Nanobody replacements against a lactose/cellobiose-specific PTS IIB subunit

The surface this nanobody covers is a helix near the target's C-terminus, together with the neighboring N-terminus and a loop that leads from another helix into a strand. It mixes exposed isoleucines with lysines and a histidine. The target is the lactose/cellobiose-specific IIB subunit of a phosphotransferase system (PTS) from Atopobiaceae.

Target sequence: MKKIDLFCSAGMSTSMLANKMQEVADAHGIQVKVEAFSSTAIDFQVEHDTPDCILLGPQVRFSFDDVNAKYGAKIPVGVIESADYGNLNGERVLKMAISLIKRGSTA

Starting nanobody: QVQLQESGGGLVQAGGSLRLSCAASGSNLRGYDFGWYRQAPGKQRELVAVIISTLTEYADSVKGRFTISRDNAKNTVYLQMDSLRPEDTAVYYCNAFDFVGGNEDYWGQGTQVTVSS

Predicted starting complex, target first:
């Protein structure tokens, strides 16, 4: 099962987006688990329950360079587009995550 | 092991249609996901379409014109290409992979598609 972790400071909206992504994955029979966390939990999650993909919410996009430098060689890291986050577009964000996993991360 | 054989390529006029087929043979094919890539002369190979389980995604340049589909009974993946343009001219490759397990990728030998103006 692939693990996709979303990290942002706006917990309610991020959890709603993760649920929308999970609904799309389940409807297609894709064995992924999508979960939302506080942006402060990135290191803890990578260390204790390593994801296959890290997605940063738009409110914490400024962390991309640091997170990607630290983890990007082994875990693809992406930033959720503001429009997709605001519209809770679970399908577009899930497809982004799948594309990142398929192409892999480059350091 | 999975072996892939593309067919259906050829010469077509701009605005025309082609349907590519990718026949898969081997063990446990239901566990695989599929994609179509293309490579024009002097360019890098690029993703055209993927089907992961029942979820499909396309390169922006082909959205609305190309459709990937899969017939599990025939172990065949299709790429329906409509409204073809000269820039679609390339060798098209079928790709089999396991998205969840991350096992080896398998590739076909390719089929040439040439779109004339």
């Amino acid at each position: 099962m692939k693990k996709i972790d979303l990290f942002c400071s706006a917990g309610m909206s991020t959890s709603m987006l993760a649920n929308k992504m999970q609904e799309v994955a389940d409807a297609h029979g894709i064995q992924v688990k999508v979960e939302a966390f506080s942006s402060t939990a990135i290191d803890f999650q990578v260390e204790h329950d390593t994801p296959d993909c890290i997605l940063l919410g738009p409110q914490v996009r400024f962390s991309f360079d640091d997170v990607n430098a630290k983890y990007g060689a082994k875990i693809p890291v992406g930033v959720i587009e503001s429009a997709d986050y605001g519209n809770l577009n679970g399908e577009r964000v899930l497809k982004m995550a799948i594309s990142l996993i398929k192409r892999g991360s480059t350091a | 092991q999975v072996q892939l054989q593309e067919s259906g390529g050829g010469l077509v006029q701009a605005g025309g249609s082609l349907r590519l087929s990718c026949a898969a043979s081997g063990s446990n094919l239901r566990g695989y996901d599929f994609g179509w890539y293309r490579q024009a002369p002097g360019k890098q190979r690029e993703l055209v379409a993927v089907i992961i389980s029942t979820l499909t995604e396309y390169a922006d340049s082909v959205k609305g014109r190309f459709t990937i589909s899969r017939d599990n009974a025939k172990n065949t993946v299709y790429l329906q290409m409509d409204s073809l343009r000269p820039e679609d001219t390339a060798v098209y490759y079928c790709n089999a992979f396991d998205f969840v397990g991350g096992n080896e990728d398998y590739w076909g030998q390719g089929t040439q598609v040439t779109v004339s103006s």

Residues are numbered sequentially along each chain, without an antibody numbering scheme. At the start, the binder's CDR2 loop lies against target His28, Ile30 and Lys95. Its CDR3 loop covers target Ile98, Ile101 and Lys102 and reaches across to Met1, Lys2 and Gln31. All structures and binding changes described here are computed, and none has been checked by experiment.

Mutant 1 has arginine in place of Ser53, a CDR2 residue that hydrogen bonds to the backbone of target His28. Computed binding goes up relative to the starting design. Arg53 bonds to the backbone of target Gly29 instead and also rests against Ile30. Its length probably lets it offer a polar tip to the loop backbone while its carbon stem covers a hydrophobic side chain. The replacement is carried forward.

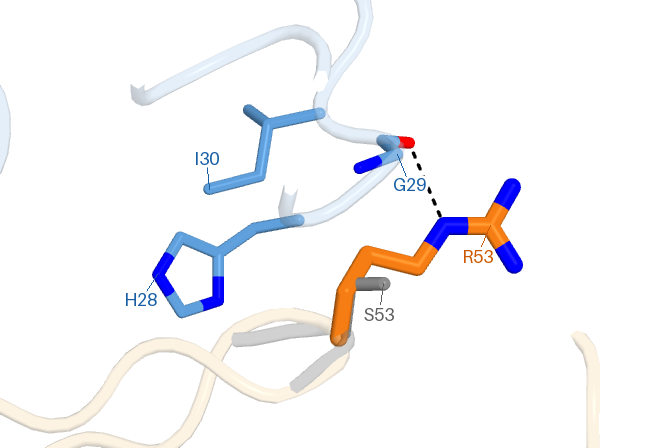
Arginine (orange) in place of binder Ser53 (gray), with target His28, Gly29 and Ile30 in blue. These views use one predicted model apiece and draw its polar contacts as dashes; the text goes by what most predictions agree on, which may be fewer bonds.

Mutant 2 puts leucine in place of Ile52, which sits in CDR2 against target Ile30. Compared with the best design so far, computed binding goes down. Leu52 still meets target Ile30 and now reaches Ile98 too, so the contacts alone do not explain the loss. Isoleucine branches closer to the backbone, a shape that may fit this space better. Ile52 stays.

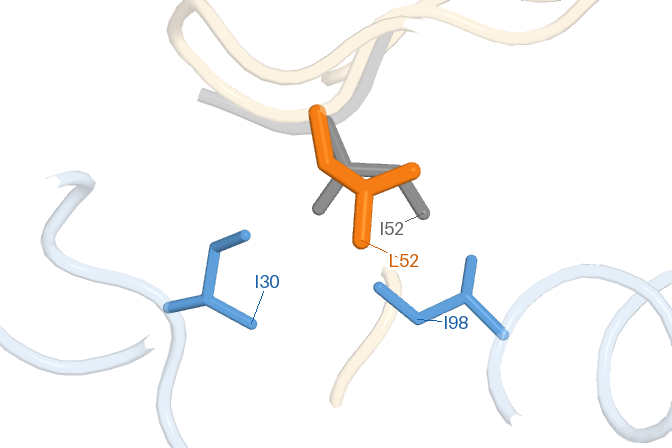
Leucine in place of binder Ile52, with target Ile30 and Ile98.

Mutant 3 carries asparagine in place of Gly31, a CDR1 residue with no lasting contact with the target. Computed binding is essentially unchanged. Asn31 finds no consistent partner either, and the hydrogen bond from binder Arg53 to target Gly29 disappears. The position seems too peripheral for the added amide to be useful, and Gly31 is retained.

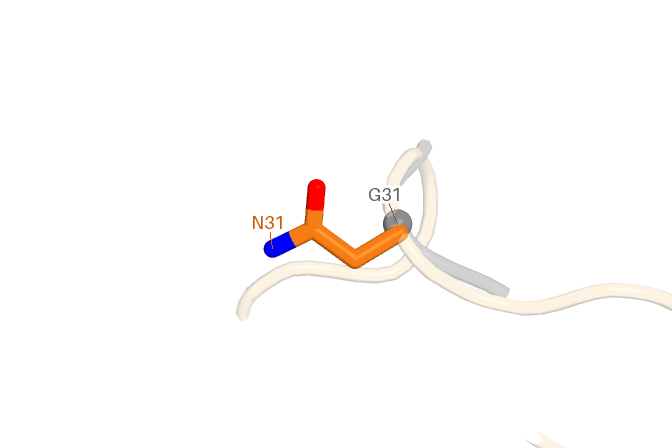
Asparagine in place of binder Gly31, with no target residue near enough to show.

Mutant 4 has aspartate in place of Glu57, the CDR2 residue lying alongside target Lys95. The replacement sends computed binding up. Asp57 lies against the same lysine, so the contacts give no clear cause. One possibility is that the shorter side chain holds its negative charge near the lysine with less flexibility to lose on binding. The best design so far now contains Arg53 and Asp57.

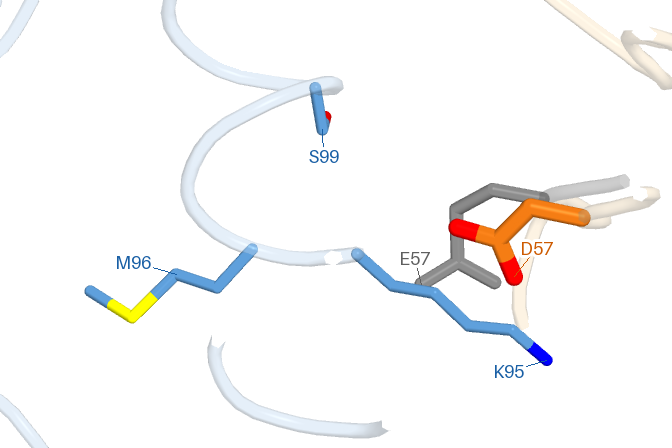
Aspartate in place of binder Glu57, with target Lys95, Met96 and Ser99.

Mutant 5 puts leucine in place of Ile52, the neighbor of target Ile30, this time in a binder that has Asp57. Computed binding goes down sharply. Leu52 again touches target Ile30 and Ile98, but binder Arg53 and Phe99 both come away from Ile30, with Arg53 moving against target His28. The different branching may disturb how neighboring side chains fit around the target loop. Ile52 is kept.

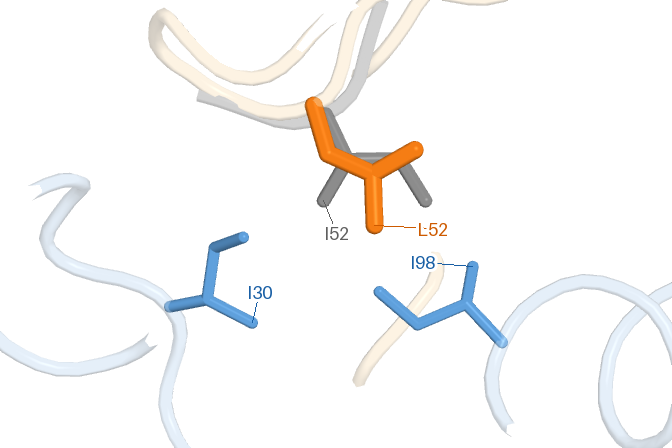
Leucine in place of Ile52 in the Asp57 binder, with target Ile30 and Ile98.

Mutant 6 introduces proline in place of Leu55. This CDR2 leucine nestles among target His28, Ile30 and Lys95, and its backbone hydrogen bonds to His28. Computed binding falls a long way. The mutant cannot be placed reliably on the target, so its contacts are unknown. Proline lacks a backbone NH, restricts the loop's shape and has less reach than leucine, any of which could be responsible. Leu55 remains.

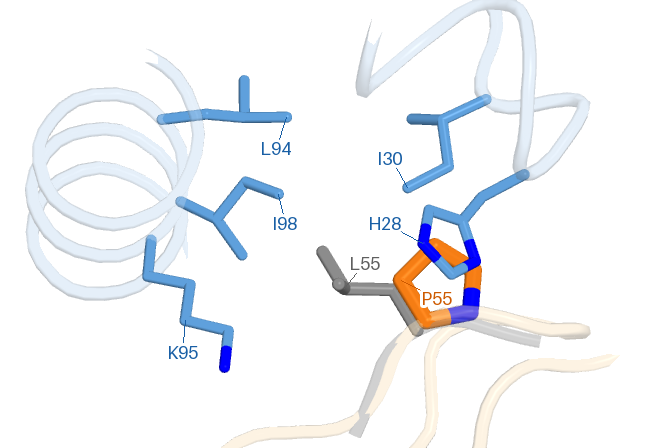
Proline in place of binder Leu55, overlaid on the earlier design's pose, with target His28, Ile30, Leu94, Lys95 and Ile98.

Mutant 7 has tryptophan in place of Phe99, a CDR3 residue whose ring contacts target Lys2, Ile30, Ile98 and Ile101. Computed binding holds about level. Trp99 keeps those partners, with hydrogen bonds from its backbone to target Lys2 and from its side chain to the backbone of Gln31. This hydrophobic patch apparently has room for a larger ring but offers little reward for it. The design keeps Phe99.

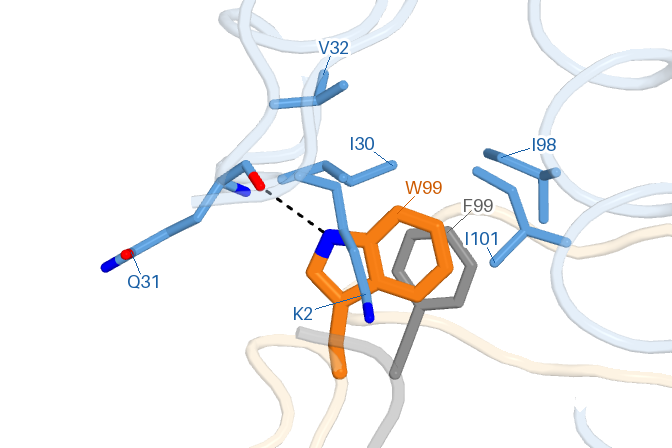
Tryptophan in place of binder Phe99, with target Lys2, Ile30, Gln31, Val32, Ile98 and Ile101.

Mutant 8 carries isoleucine in place of Phe97, which leans from CDR3 onto target Lys102. Computed binding goes down by a large margin. Ile97 still touches the lysine, but binder Phe99 shifts from target Ile30 to Val32, and binder Arg53 loses its bond to target Gly29. A flat ring may cover the lysine's carbon chain and support nearby residues better than a branched side chain can. Phe97 stays.

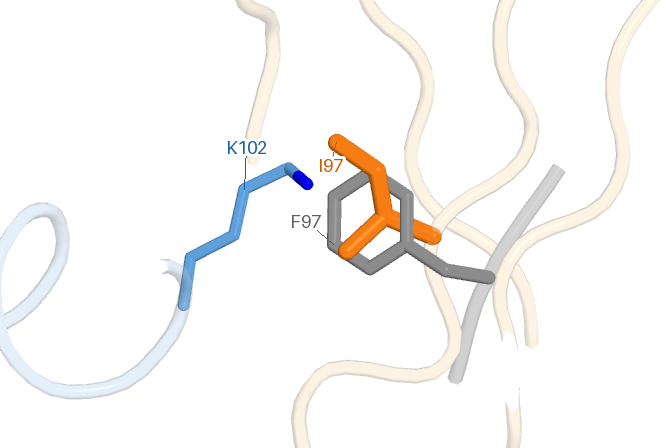
Isoleucine in place of binder Phe97, with target Lys102.

Mutant 9 puts glycine in place of Thr54, a CDR2 residue hydrogen bonded to target His28. The result is a steep drop in computed binding. Gly54 only grazes the histidine, and binder Arg53 lets go of target Gly29. New contacts elsewhere, including binder Tyr37 with target Thr106 and binder Leu47 with target Arg103, do not compensate. Losing the hydroxyl is a likely cause, perhaps compounded by a looser loop. Thr54 is retained.

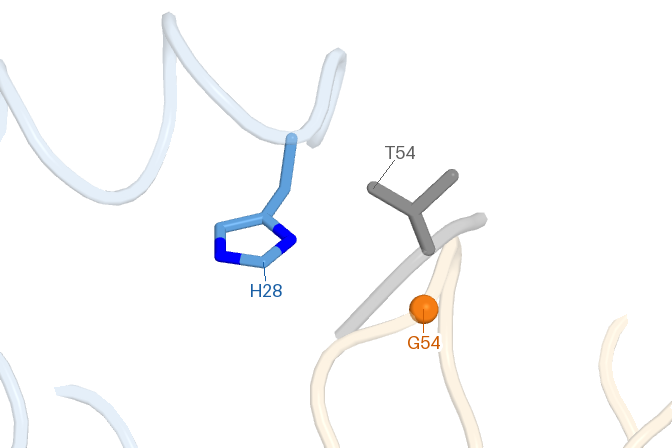
Glycine in place of binder Thr54, with target His28.

Mutant 10 has lysine in place of Asn95, which hydrogen bonds from the base of CDR3 to target Lys102. Computed binding goes far down. The hydrogen bond is gone, and the binder's new lysine brings its positive charge close to that of target Lys102. Exchanging a polar partner for a repelling charge probably accounts for the loss. The binder keeps Asn95.

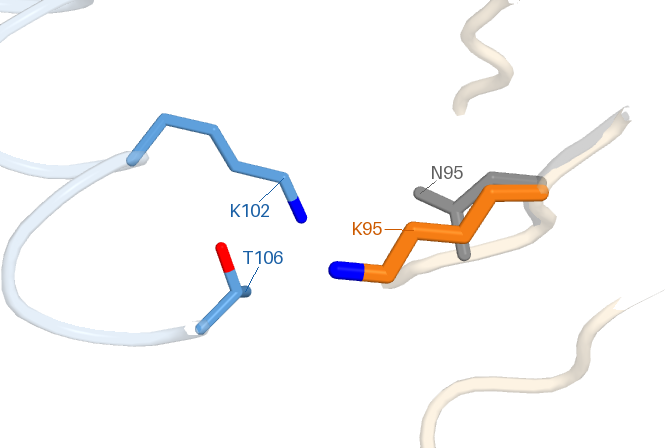
Lysine in place of binder Asn95, with target Lys102 and Thr106.

Mutant 11 introduces methionine in place of Phe97, the ring resting on target Lys102. Against the best design so far, computed binding drops heavily. Met97 maintains that contact, but binder Tyr37 and Arg53 lose their hydrogen bonds to target Lys102 and Gly29, respectively. Binder Phe99 again trades target Ile30 for Val32. A flexible chain fails much as a branched one does, suggesting that hydrophobicity alone is insufficient here. Methionine is not adopted.

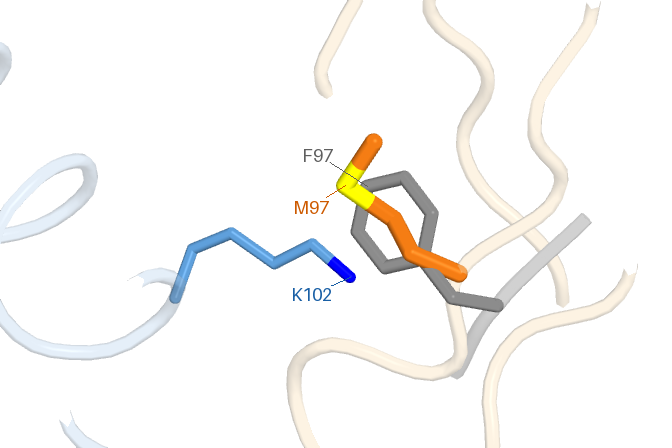
Methionine in place of binder Phe97, with target Lys102.

Mutant 12 has valine in place of Thr54, putting a methyl group where a hydroxyl bonds to target His28. Computed binding goes down markedly. Val54 touches the histidine without hydrogen bonding, and the backbones of binder Leu55 and Thr56 lose their bonds to target His28 and Lys95, respectively. Because valine is nearly the same size as threonine, this result and the glycine mutant both point to the hydroxyl as an anchor for CDR2. Thr54 stays.

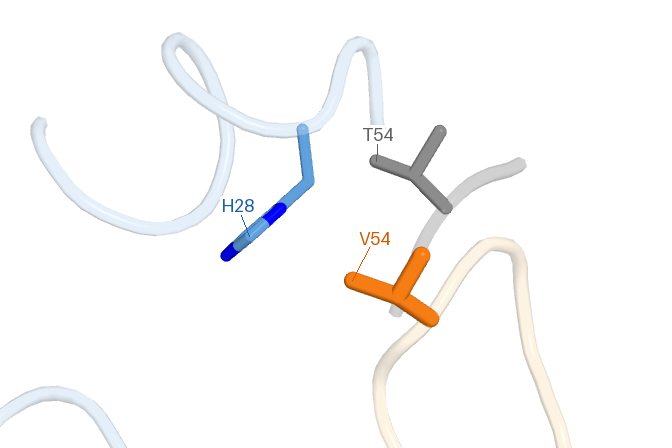
Valine in place of binder Thr54, with target His28.

Mutant 13 carries leucine in place of Asp33, a CDR1 residue with no consistent partner on the target. Computed binding goes up. Leu33 settles against target Ile98 and Lys102. Binder Arg53, Leu55 and Phe97 gain packing against target Gly29, Glu91 and Ile101, respectively, although binder Tyr37 leaves target Lys102 and binder Phe99 leaves target Ile30. The isoleucine and the lysine's stem form a nonpolar surface that probably suits leucine better than a carboxylate. Leu33 joins Arg53 and Asp57 in the best design so far.

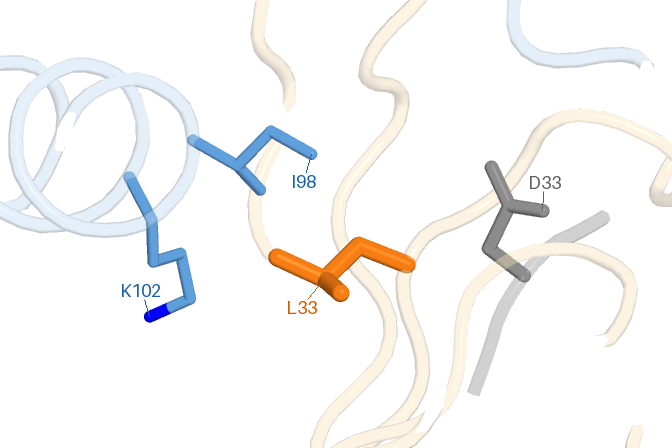
Leucine in place of binder Asp33, with target Ile98 and Lys102.

Mutant 14 puts tyrosine in place of Phe97, which now spans target Ile101, Lys102 and Ser105. This brings computed binding down. Tyr97 keeps target Lys102 and Ser105 but loses Ile101. Binder Tyr37 regains its bond to target Lys102, while the backbone of binder Gly101 loses its bond to target Lys2. Accommodating the hydroxyl may pull the ring off the most hydrophobic part of its site. Phe97 is kept.

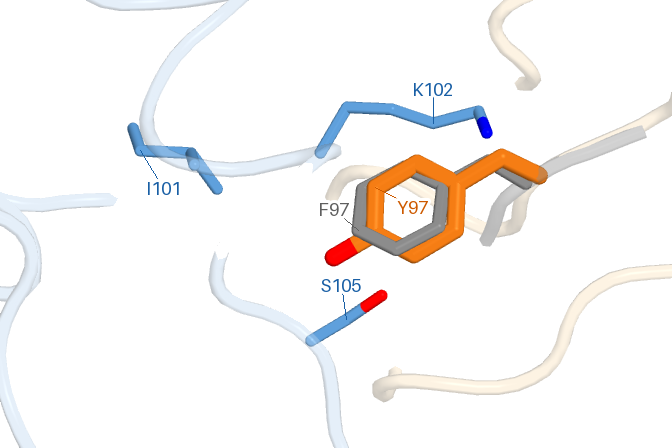
Tyrosine in place of binder Phe97, with target Ile101, Lys102 and Ser105.

Mutant 15 has asparagine in place of Gly31, which still makes no stable target contact now that Leu33 is nearby in CDR1. There is no appreciable change in computed binding. Asn31 merely brushes target Gly29 and Gln31, consistent with a position at the rim of the interface. Gly31 remains.

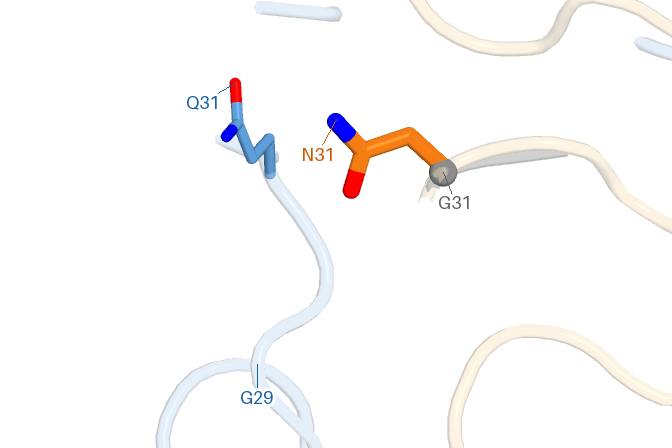
Asparagine in place of Gly31 in the Leu33 binder, with target Gly29 and Gln31.

Mutant 16 introduces tryptophan in place of Phe97, over target Ile101, Lys102 and Ser105. Computed binding goes down. Trp97 retains these partners and adds a hydrogen bond to Ser105, but binder Leu33 loses contact with target Ile98 and Lys102, and the backbone of binder Phe99 no longer bonds to target Lys2. The bulkier ring appears to make room for itself at its neighbors' expense. It is not carried forward.

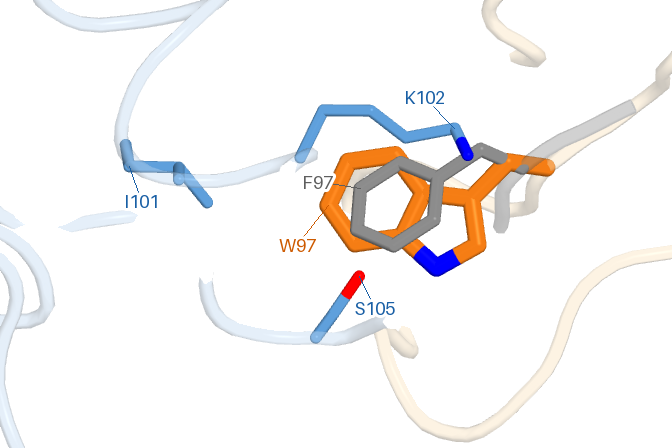
Tryptophan in place of binder Phe97, with target Ile101, Lys102 and Ser105.

Mutant 17 carries leucine in place of Phe97, at the same site on target Ile101, Lys102 and Ser105. Computed binding goes down steeply. Leu97 reaches only Ser105. Binder Leu33 and Tyr37 make new contacts with target Lys102, but binder Leu55 loses its backbone bond to target His28, and binder Asp57 loses a salt bridge to target Lys95. Without the ring, the whole nanobody may sit differently. Phe97 stays.

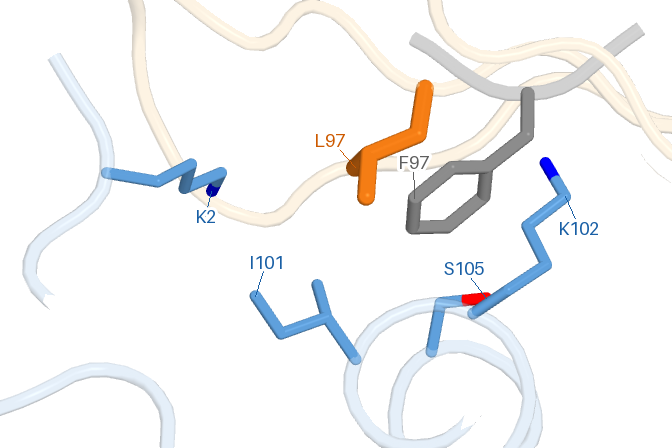
Leucine in place of binder Phe97, with target Lys2, Ile101, Lys102 and Ser105.

The best design overall is mutant 13, with leucine in place of Asp33, arginine in place of Ser53 and aspartate in place of Glu57. Its computed binding is far above that of the starting nanobody, and its interface is predicted with confidence.

Final nanobody: QVQLQESGGGLVQAGGSLRLSCAASGSNLRGYLFGWYRQAPGKQRELVAVIIRTLTDYADSVKGRFTISRDNAKNTVYLQMDSLRPEDTAVYYCNAFDFVGGNEDYWGQGTQVTVSS

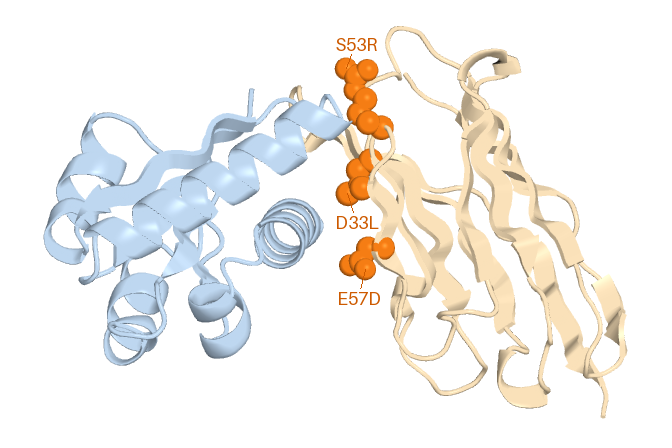
The final complex, with the target pale blue, the binder pale orange and the side chains of binder Leu33, Arg53 and Asp57 as orange spheres.

Along the target's C-terminal helix, the predictions favor well-fitted hydrophobic cover for Ile98, Ile101 and the stem of Lys102. The binder supplies this with leucine at 33, phenylalanine at 97 and a ring at 99, where phenylalanine and tryptophan fare about equally. Position 97 is more selective: other aromatic residues lower computed binding, and isoleucine, methionine and leucine lower it greatly. In the model, the charged tip of target Lys102 is met by binder Asn95 and Asp105.

Around target His28, Gly29 and Ile30, the predictions favor a CDR2 with isoleucine at 52, arginine at 53 to reach the loop backbone, threonine at 54 to hydrogen bond to the histidine, and leucine at 55. Aspartate is preferred to glutamate at binder position 57, beside target Lys95. They argue against leucine at binder position 52, removing the hydroxyl at 54, proline at 55 and a positive charge facing target Lys102. An added contact is not enough in itself to raise computed binding, so each side chain is best judged together with what its neighbors gain or lose.